Scientist: The target is an HMA domain-containing protein from bacteria: MDENCHIEPAQKNATVEERQTMDTVVLTVWGMGCPNCAARVRNSLLSLYGVIEAYVDHVFGMAQVVFNPELATVEALLLAVARAGNDGRHEYGAQLLR
The starting binder is this nanobody, with both chains numbered sequentially: EVQLVESGGGLVQPGGSLRLSCAASGYDSNFDIMGWYRQAPGKGREFVAAISRDGNAGYADSVKGRFTISRDNSKNTVYLQMNSLRAEDTAVYYCAAFKIGPPLQGYWGQGTQVTVSS

This is the structural model for those sequences.
């Protein structure tokens, strides 16, 4: 029986500006215990202007983020992961790996 | 087919050290990222450490300063040096390896037991 709050996956269509320069990073992400946690983190990353795609896996504790480094910094990506836990019930952290 | 084989687990006293190894083999076993995870009884699996092919490493806060991850790319092998071991480090430790791509594709080893007990 699944009693977890369902998190709807966000949809994002990147703008022309966002797509002009693209880089990919891999972050380690901790504090995710279920698929809804992965959806929270993914949605937070996609909410940043400059993020084009985000792939988050709670089993591996990793996020692969495609983004425009002229519009978003790695520090902003790490902060976006942390902010996904600002619901008062979750604490997430991240670190740049590649 | 990819295989990950862990070794080096065992029983150790608090304050002791262990070194874990994991060799990757099989076709196309040159992984972008290798790492270690652990699962204690009654808990979910948690990230311990990971290292990129270029040697950039990330650690869980609970192990920083005590554990060191390294890799030998010529042997497709990742290592975890675990020092100053504590009872709370007791867990099954799993090797993991990853290929970057949409999506990230990951592989697990079968795990090796580490027990820290006086």
């Amino acid at each position: 029986m699944d009693e977890n709050c369902h998190i709807e996956p966000a949809q994002k269509n990147a703008t022309v500006e966002e797509r002009q320069t693209m880089d990919t990073v891999v972050l380690t992400v901790w504090g995710m215990g279920c698929p809804n946690c992965a959806a929270r983190v993914r949605n937070s990353l996609l909410s940043l202007y400059g993020v084009i795609e985000a792939y988050v896996d709670h089993v591996f504790g990793m996020a692969q983020v495609v983004f425009n480094p002229e519009l978003a910094t790695v520090e902003a990506l790490l902060l976006a992961v942390a902010r996904a836990g600002n619901d008062g019930r979750h604490e997430y952290g991240a670190q740049l790996l590649r | 087919e990819v295989q990950l084989v862990e070794s080096g687990g065992g029983l150790v006293q608090p304050g002791g050290s262990l070194r874990l190894s994991c060799a990757a083999s099989g076709y196309d076993s040159n992984f972008d990222i290798m790492g270690w995870y652990r699962q204690a009884p009654g808990k979910g699996r948690e990230f311990v450490a990971a290292i990129s092919r270029d040697g950039n490493a990330g650690y869980a806060d609970s192990v920083k300063g005590r554990f060191t991850i390294s890799r030998d790319n010529s042997k497709n092998t990742v290592y975890l040096q675990m020092n100053s071991l504590r009872a709370e480090d007791t867990a099954v430790y799993y090797c993991a390896a990853f290929k970057i791509g949409p999506p990230l594709q990951g592989y697990w080893g079968q795990g090796t037991q580490v027990t820290v007990s006086s």
All structures and binding effects here come from computer prediction, not laboratory measurement.

Our first template is the starting binder, and the first mutant changes its isoleucine 33 to methionine, serine 52 to threonine and isoleucine 100 to proline. Is it correct to say that it outperforms the template?

Colleague: No, predicted binding is on par. In CDR1, Met33 keeps isoleucine's contacts with the target's Val26 and Leu97 and also reaches Met62. In CDR2, Thr52 lies against target Arg98, as serine does. In CDR3, Pro100 gives up target Val26, and the backbone hydrogen bond from Gly101 to target Gln64 goes. A new salt bridge from binder Asp32 to target Arg98 may offset these losses.

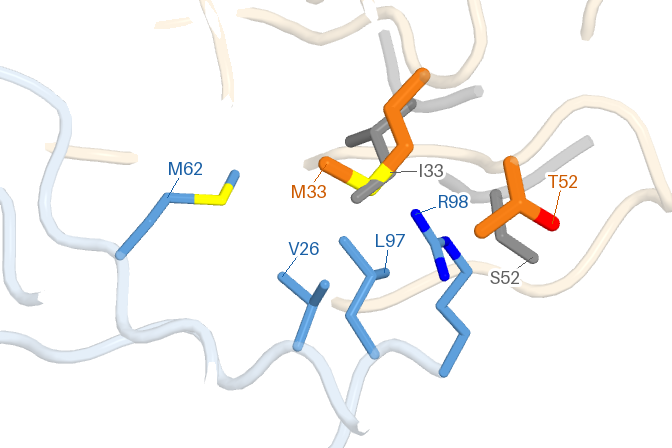
Isoleucine 33 to methionine and serine 52 to threonine near target Val26, Met62, Leu97 and Arg98, with old side chains gray, new ones orange and target residues blue. In every panel, a dashed line is a polar contact in that particular model; the text goes by what most predictions agree on, which may be fewer bonds.

Scientist: Does swapping isoleucine 33 to tyrosine and glycine 106 to histidine make the association less stable?

Colleague: Yes, it is predicted to be far less stable, with no reliable binding arrangement. Ile33 sits against the target's Val26 and Leu97, where a rigid aromatic ring may not fit. Gly106 in CDR3 only grazes target Phe60, but histidine adds bulk there too, so either swap could be responsible.

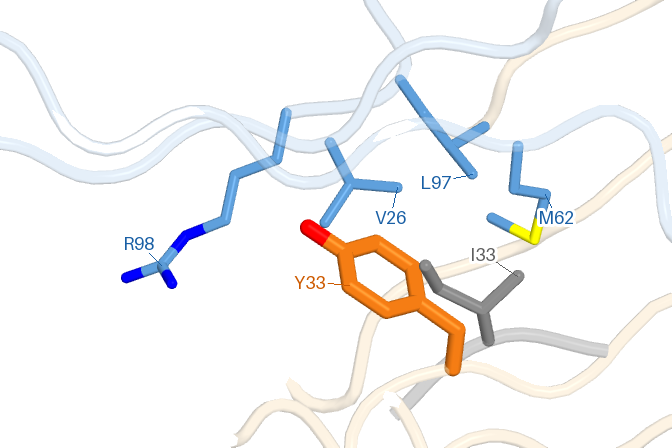
Isoleucine 33 to tyrosine, with target Val26, Met62, Leu97 and Arg98.

Scientist: Do alanine 50 to arginine and phenylalanine 98 to tyrosine compromise recognition of the target?

Colleague: Yes, predicted recognition is severely compromised, and the binder has no dependable placement. Ala50 in CDR2 rests on the target's Leu97, and Phe98 in CDR3 on its Phe60 and Met62. The swaps bring a charge and a hydroxyl to these oily contacts, and both groups are costly to bury without partners.

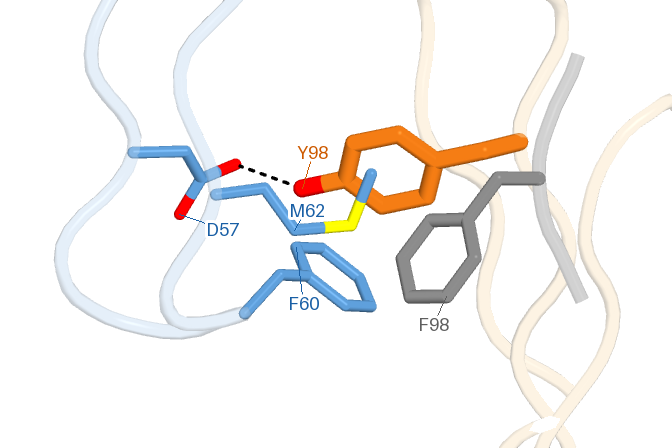
Phenylalanine 98 to tyrosine, with target Asp57, Phe60 and Met62.

Scientist: Could you help me understand the effect of alanine 50 to lysine on its own?

Colleague: Predicted recognition suffers badly, leaving no convincing complex. This time one swap accounts for it. Alanine's methyl group fits against target Leu97, and a long, charged side chain probably finds neither room nor water there. That suggests the arginine could have been enough to undo the previous mutant.

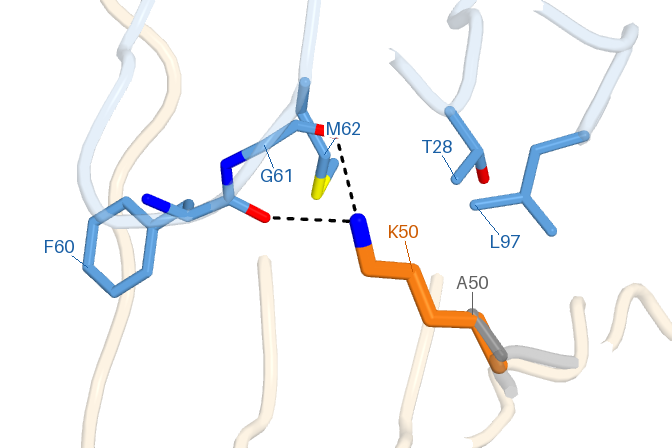
Alanine 50 to lysine, with target Thr28, Phe60, Met62 and Leu97.

Scientist: Would a mutant with isoleucine 33 to leucine, glycine 101 to glutamate and glycine 106 to glutamate outperform the template?

Colleague: No, it is predicted to fall far short, without a trustworthy binding position. Leucine preserves the hydrophobic character facing target Val26 and Leu97, though it branches differently. The glutamates put two charges into CDR3 and remove glycine's backbone freedom, including where Gly101 bonds to target Gln64. They seem the likelier cause, but the three effects can't be separated.

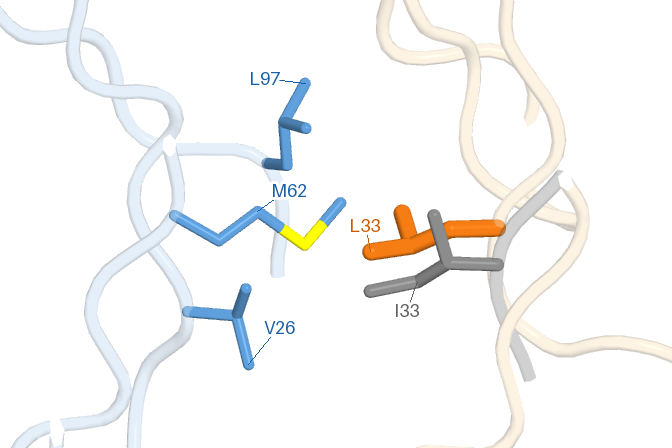
Isoleucine 33 to leucine, with target Val26, Met62 and Leu97.

Scientist: Is the association less stable with isoleucine 33 to tryptophan, serine 52 to tyrosine and aspartate 54 to glutamine?

Colleague: Yes, much less stable in the prediction, which finds no credible fit. Asp54 in CDR2 has no lasting contact to lose. The other swaps place large rings where Ile33 meets the target's Val26 and Leu97 and Ser52 meets its Arg98, so crowding is a plausible explanation.

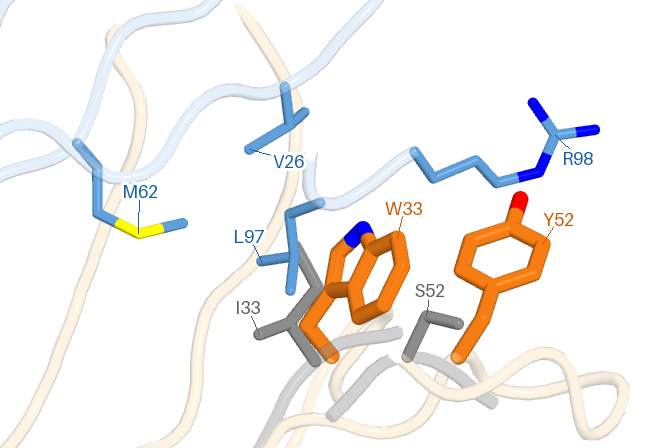
Isoleucine 33 to tryptophan and serine 52 to tyrosine, with target Val26, Met62, Leu97 and Arg98.

Scientist: Does tyrosine 107 to isoleucine compromise recognition?

Colleague: No, predicted recognition is unaffected. Neither side chain at this CDR3 position makes steady contact with the target, so trading a ring for a branched chain has little to act on. The template keeps its tyrosine.

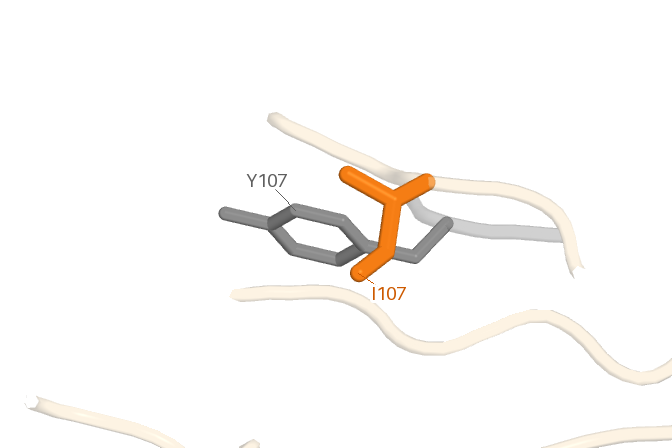
Tyrosine 107 to isoleucine, with no target residue near enough to draw.

Scientist: I wonder how aspartate 54 to lysine, phenylalanine 98 to tyrosine and proline 102 to isoleucine affect recognition.

Colleague: It suffers greatly in the prediction, and the binder's position becomes uncertain. Tyrosine again brings a hydroxyl toward the target's Phe60 and Met62. Replacing Pro102 removes a rigid CDR3 residue that leans on target Tyr55, while Lys54 reverses a charge at a position with no steady contact. Any of these could contribute.

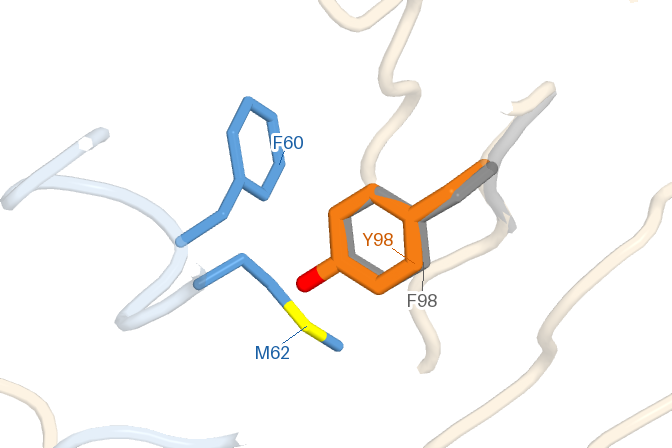
Phenylalanine 98 to tyrosine, with target Phe60 and Met62.

Scientist: Is it correct that the tyrosine 59 to glutamine mutant binds better than the template?

Colleague: No, the two are predicted to perform about equally. Tyr59 in CDR2 only brushes the target's Gln95, and glutamine brushes its Trp30 instead. One marginal contact replaces another, suggesting that this side chain contributes little.

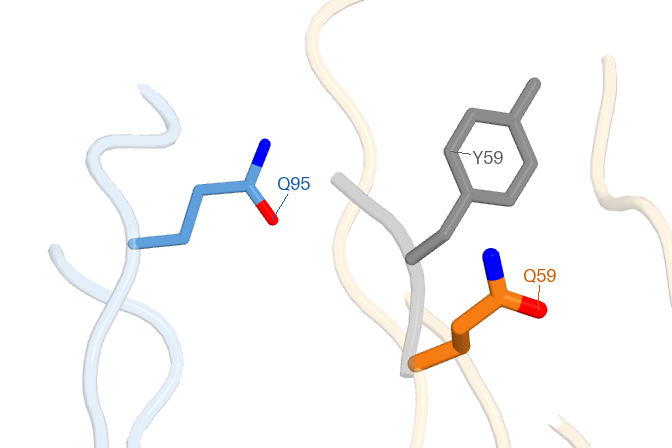
Tyrosine 59 to glutamine, with target Gln95.

Scientist: Do isoleucine 33 to proline, phenylalanine 98 to tyrosine and glycine 101 to aspartate destabilize the association?

Colleague: Yes, the predicted loss is large, and no well-defined complex emerges. Proline constrains the backbone and offers less side chain to target Val26 and Leu97. Aspartate adds charge where the binder bonds to target Gln64. All three mutants with Tyr98 facing target Phe60 and Met62 have fared very poorly, but each carries other swaps, so tyrosine remains only a suspect.

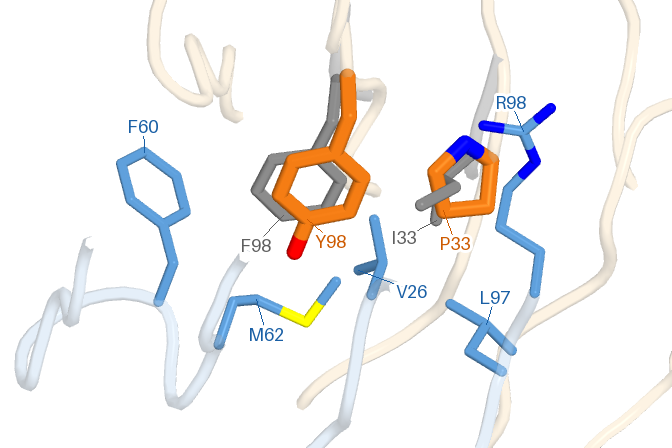
Isoleucine 33 to proline and phenylalanine 98 to tyrosine, with target Val26, Phe60, Met62, Leu97 and Arg98.

Scientist: Is recognition compromised by alanine 50 to methionine and phenylalanine 98 to leucine?

Colleague: Yes, predicted recognition is weaker, though the binder still docks. Leu98 retains the contacts with target Phe60 and Met62. Met50 reaches target Met62 as well as Leu97, but binder Ile33 loses target Val26. The longer residue at 50 may be crowding its neighbors, although the leucine could share the blame.

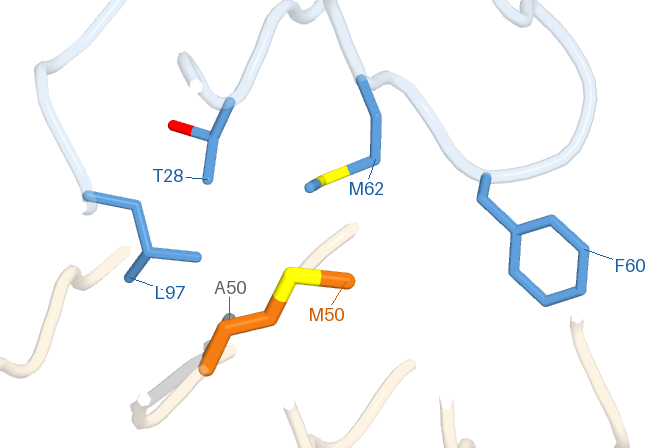
Alanine 50 to methionine, with target Thr28, Phe60, Met62 and Leu97.

Scientist: Help me understand what glycine 58 to alanine does to recognition.

Colleague: Predicted recognition improves, and this mutant becomes the template. Gly58 in CDR2 hardly reaches the target's Gln95 and Leu97, whereas alanine packs against Gln95. Binder Ile33 also picks up target Arg98. The added methyl probably fills a small gap, and it may steady the backbone as well.

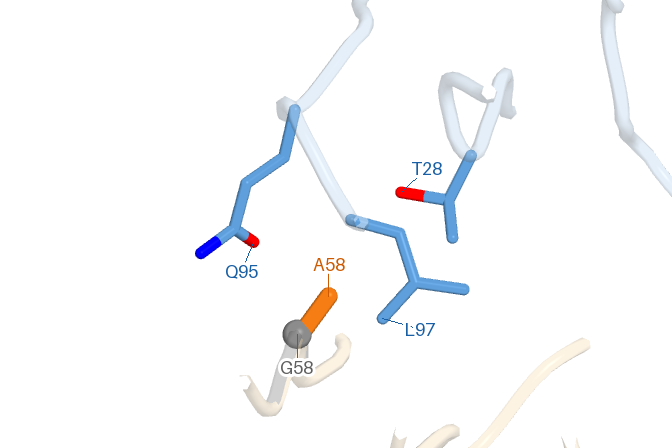
Glycine 58 to alanine, with target Thr28, Gln95 and Leu97.

Scientist: Does a mutant with asparagine 56 to serine, proline 103 to glycine and leucine 104 to isoleucine outperform this template?

Colleague: Yes, it is predicted to bind better, so all three swaps carry forward. Ser56 in CDR2 only skims target Leu97, like asparagine before it. In CDR3, Gly103 trades proline's contact with target Tyr55 for a backbone hydrogen bond to Gln64. Ile104 extends leucine's contact with target Met62 to Ala63 and Gln64. Binder Ile100 also gains target Gln64, though it and Ile33 leave Arg98, and binder Pro102 eases off target Tyr55. A more flexible loop may settle better on this strand, but no single swap can take the credit.

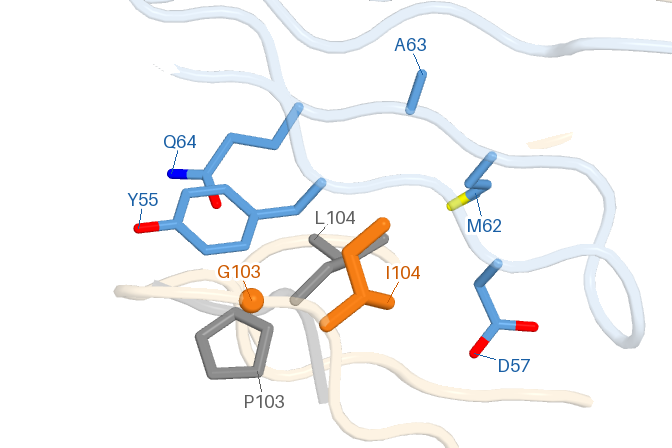
Leucine 104 to isoleucine and proline 103 to glycine, with target Tyr55, Asp57, Met62, Ala63 and Gln64.

Scientist: Does the association become less stable with alanine 57 to threonine, glycine 101 to asparagine and proline 102 to glycine?

Colleague: No, predicted stability is about the same. Thr57 in CDR2 grazes target Leu96 in addition to Leu97. Asn101 loses the backbone hydrogen bond to target Gln64, but Gly102 makes one, so the bond effectively moves along the loop. Binder Asp32 pairs with target Arg98 and Ile104 reaches target Asp57, without a net benefit. The template stays.

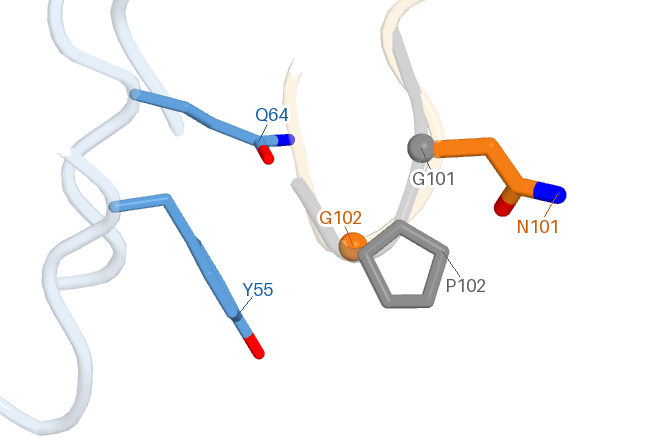
Proline 102 to glycine and glycine 101 to asparagine, with target Tyr55 and Gln64.

Scientist: Do alanine 50 to proline and serine 56 to glycine compromise recognition?

Colleague: Yes, severely, according to the prediction. Pro50 keeps target Leu97 and adds Thr28, Gly56 still skims Leu97, and the salt bridge from binder Asp32 to target Arg98 appears. Those contacts don't explain the drop. Proline lacks a backbone NH and may distort the binder's strand here, but that is a guess.

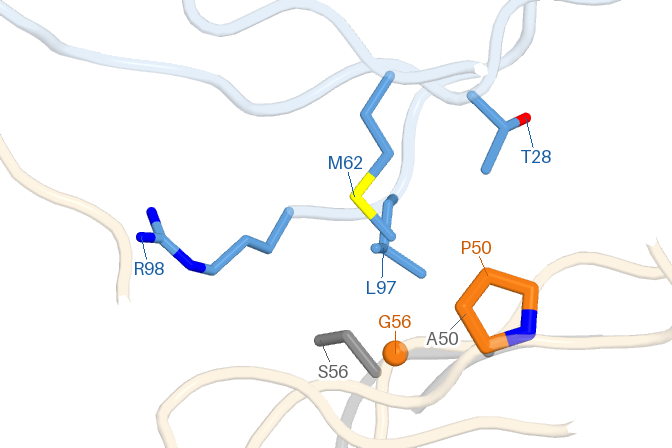
Alanine 50 to proline and serine 56 to glycine, with target Thr28, Met62, Leu97 and Arg98.

Scientist: What is the effect of alanine 57 to threonine and proline 102 to glycine, this time keeping Gly101?

Colleague: Predicted recognition looks essentially the same as the template's. Thr57 lightly touches target Leu96 and Leu97, and Gly102 stays as loosely associated with target Tyr55 and Gln64 as proline is. Binder Gly101 loses its bond to target Gln64, while Asp32 again pairs with target Arg98. That salt bridge has yet to accompany an improvement.

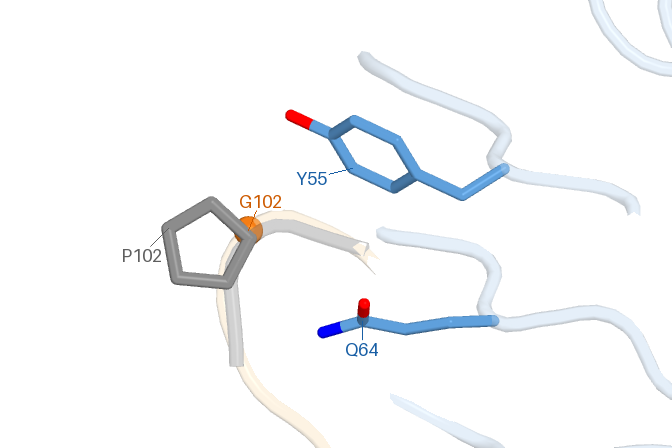
Proline 102 to glycine, with target Tyr55 and Gln64.

Scientist: Is it correct to say that phenylalanine 98 to isoleucine with isoleucine 100 to leucine beats the template?

Colleague: Correct, predicted binding improves, making this the new template. Ile98 keeps the contacts with target Phe60 and Met62 using a smaller side chain. Leu100 only grazes target Val26 and Gln64, where isoleucine packs against them. Binder Ile33 shifts from target Val26 to Met62, and Ile104 gains target Tyr55 and Asp57. The backbone bonds from Gly101 and Gly103 to target Gln64 both disappear, so better packing may outweigh them. Which swap drives the gain is unresolved.

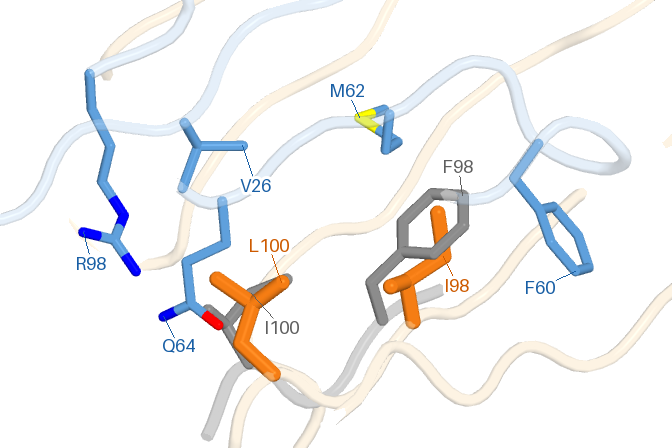
Phenylalanine 98 to isoleucine and isoleucine 100 to leucine, with target Val26, Phe60, Met62, Gln64 and Arg98.

Scientist: Do alanine 58 to leucine, alanine 96 to arginine and glycine 101 to phenylalanine make the association less stable?

Colleague: Yes, far less stable in the prediction, with no reliable docking. Ala58 fits against the target's Gln95 and Leu97, Ala96 in CDR3 lies on its Phe60, and Gly101 passes by its Tyr55 and Gln64. Each swap enlarges a tiny residue, and arginine adds charge, so overfilling seems likely, though I can't say where.

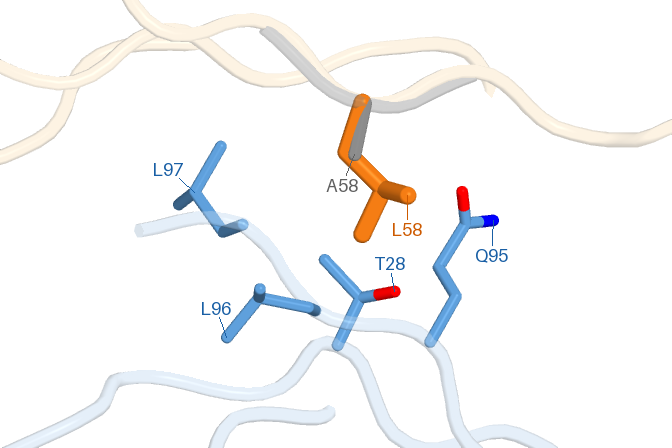
Alanine 58 to leucine, laid onto the template's pose, with target Thr28, Gln95, Leu96 and Leu97.

Scientist: Which design is best overall?

Colleague: The current template, carrying Ser56, Ala58, Ile98, Leu100, Gly103 and Ile104. It is predicted to bind far better than the starting nanobody, with a confidently modelled interface.
Its sequence is: EVQLVESGGGLVQPGGSLRLSCAASGYDSNFDIMGWYRQAPGKGREFVAAISRDGSAAYADSVKGRFTISRDNSKNTVYLQMNSLRAEDTAVYYCAAIKLGPGIQGYWGQGTQVTVSS

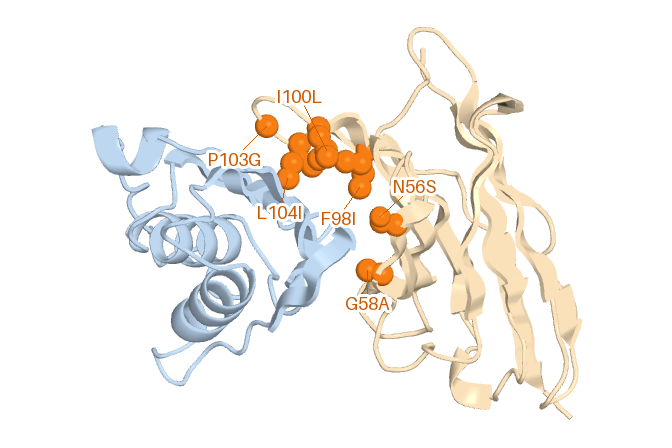
The final complex, with the target pale blue, the binder pale orange and side chains that differ from the start as orange spheres.

Scientist: So what does this target want from a binder?

Colleague: The predictions favor closely fitted hydrophobic packing across its strands and the loop bearing Phe60. Binder Tyr37, Ala96, Ile98 and Trp108 surround that phenylalanine, with Tyr37 also hydrogen bonding to its backbone. Branched aliphatic residues at binder positions 33, 98 and 104 cover target Met62, and Ile104 extends to target Tyr55, Asp57 and Ala63. Binder Phe47 covers target Thr28.

Along the target's Gln95, Leu97 and Arg98, small side chains are favored: alanine at binder positions 50 and 58, and serine at 52. The hydrogen bonds to target Gln64 look dispensable, as does the tyrosine ring at binder positions 59 and 107.

The clearest thing to avoid is a long, charged residue at binder position 50. Methionine or proline there, aromatics at 33, tyrosine at 98 and acidic or aromatic residues at 101 also accompany poorer predictions, though only in combination with other swaps.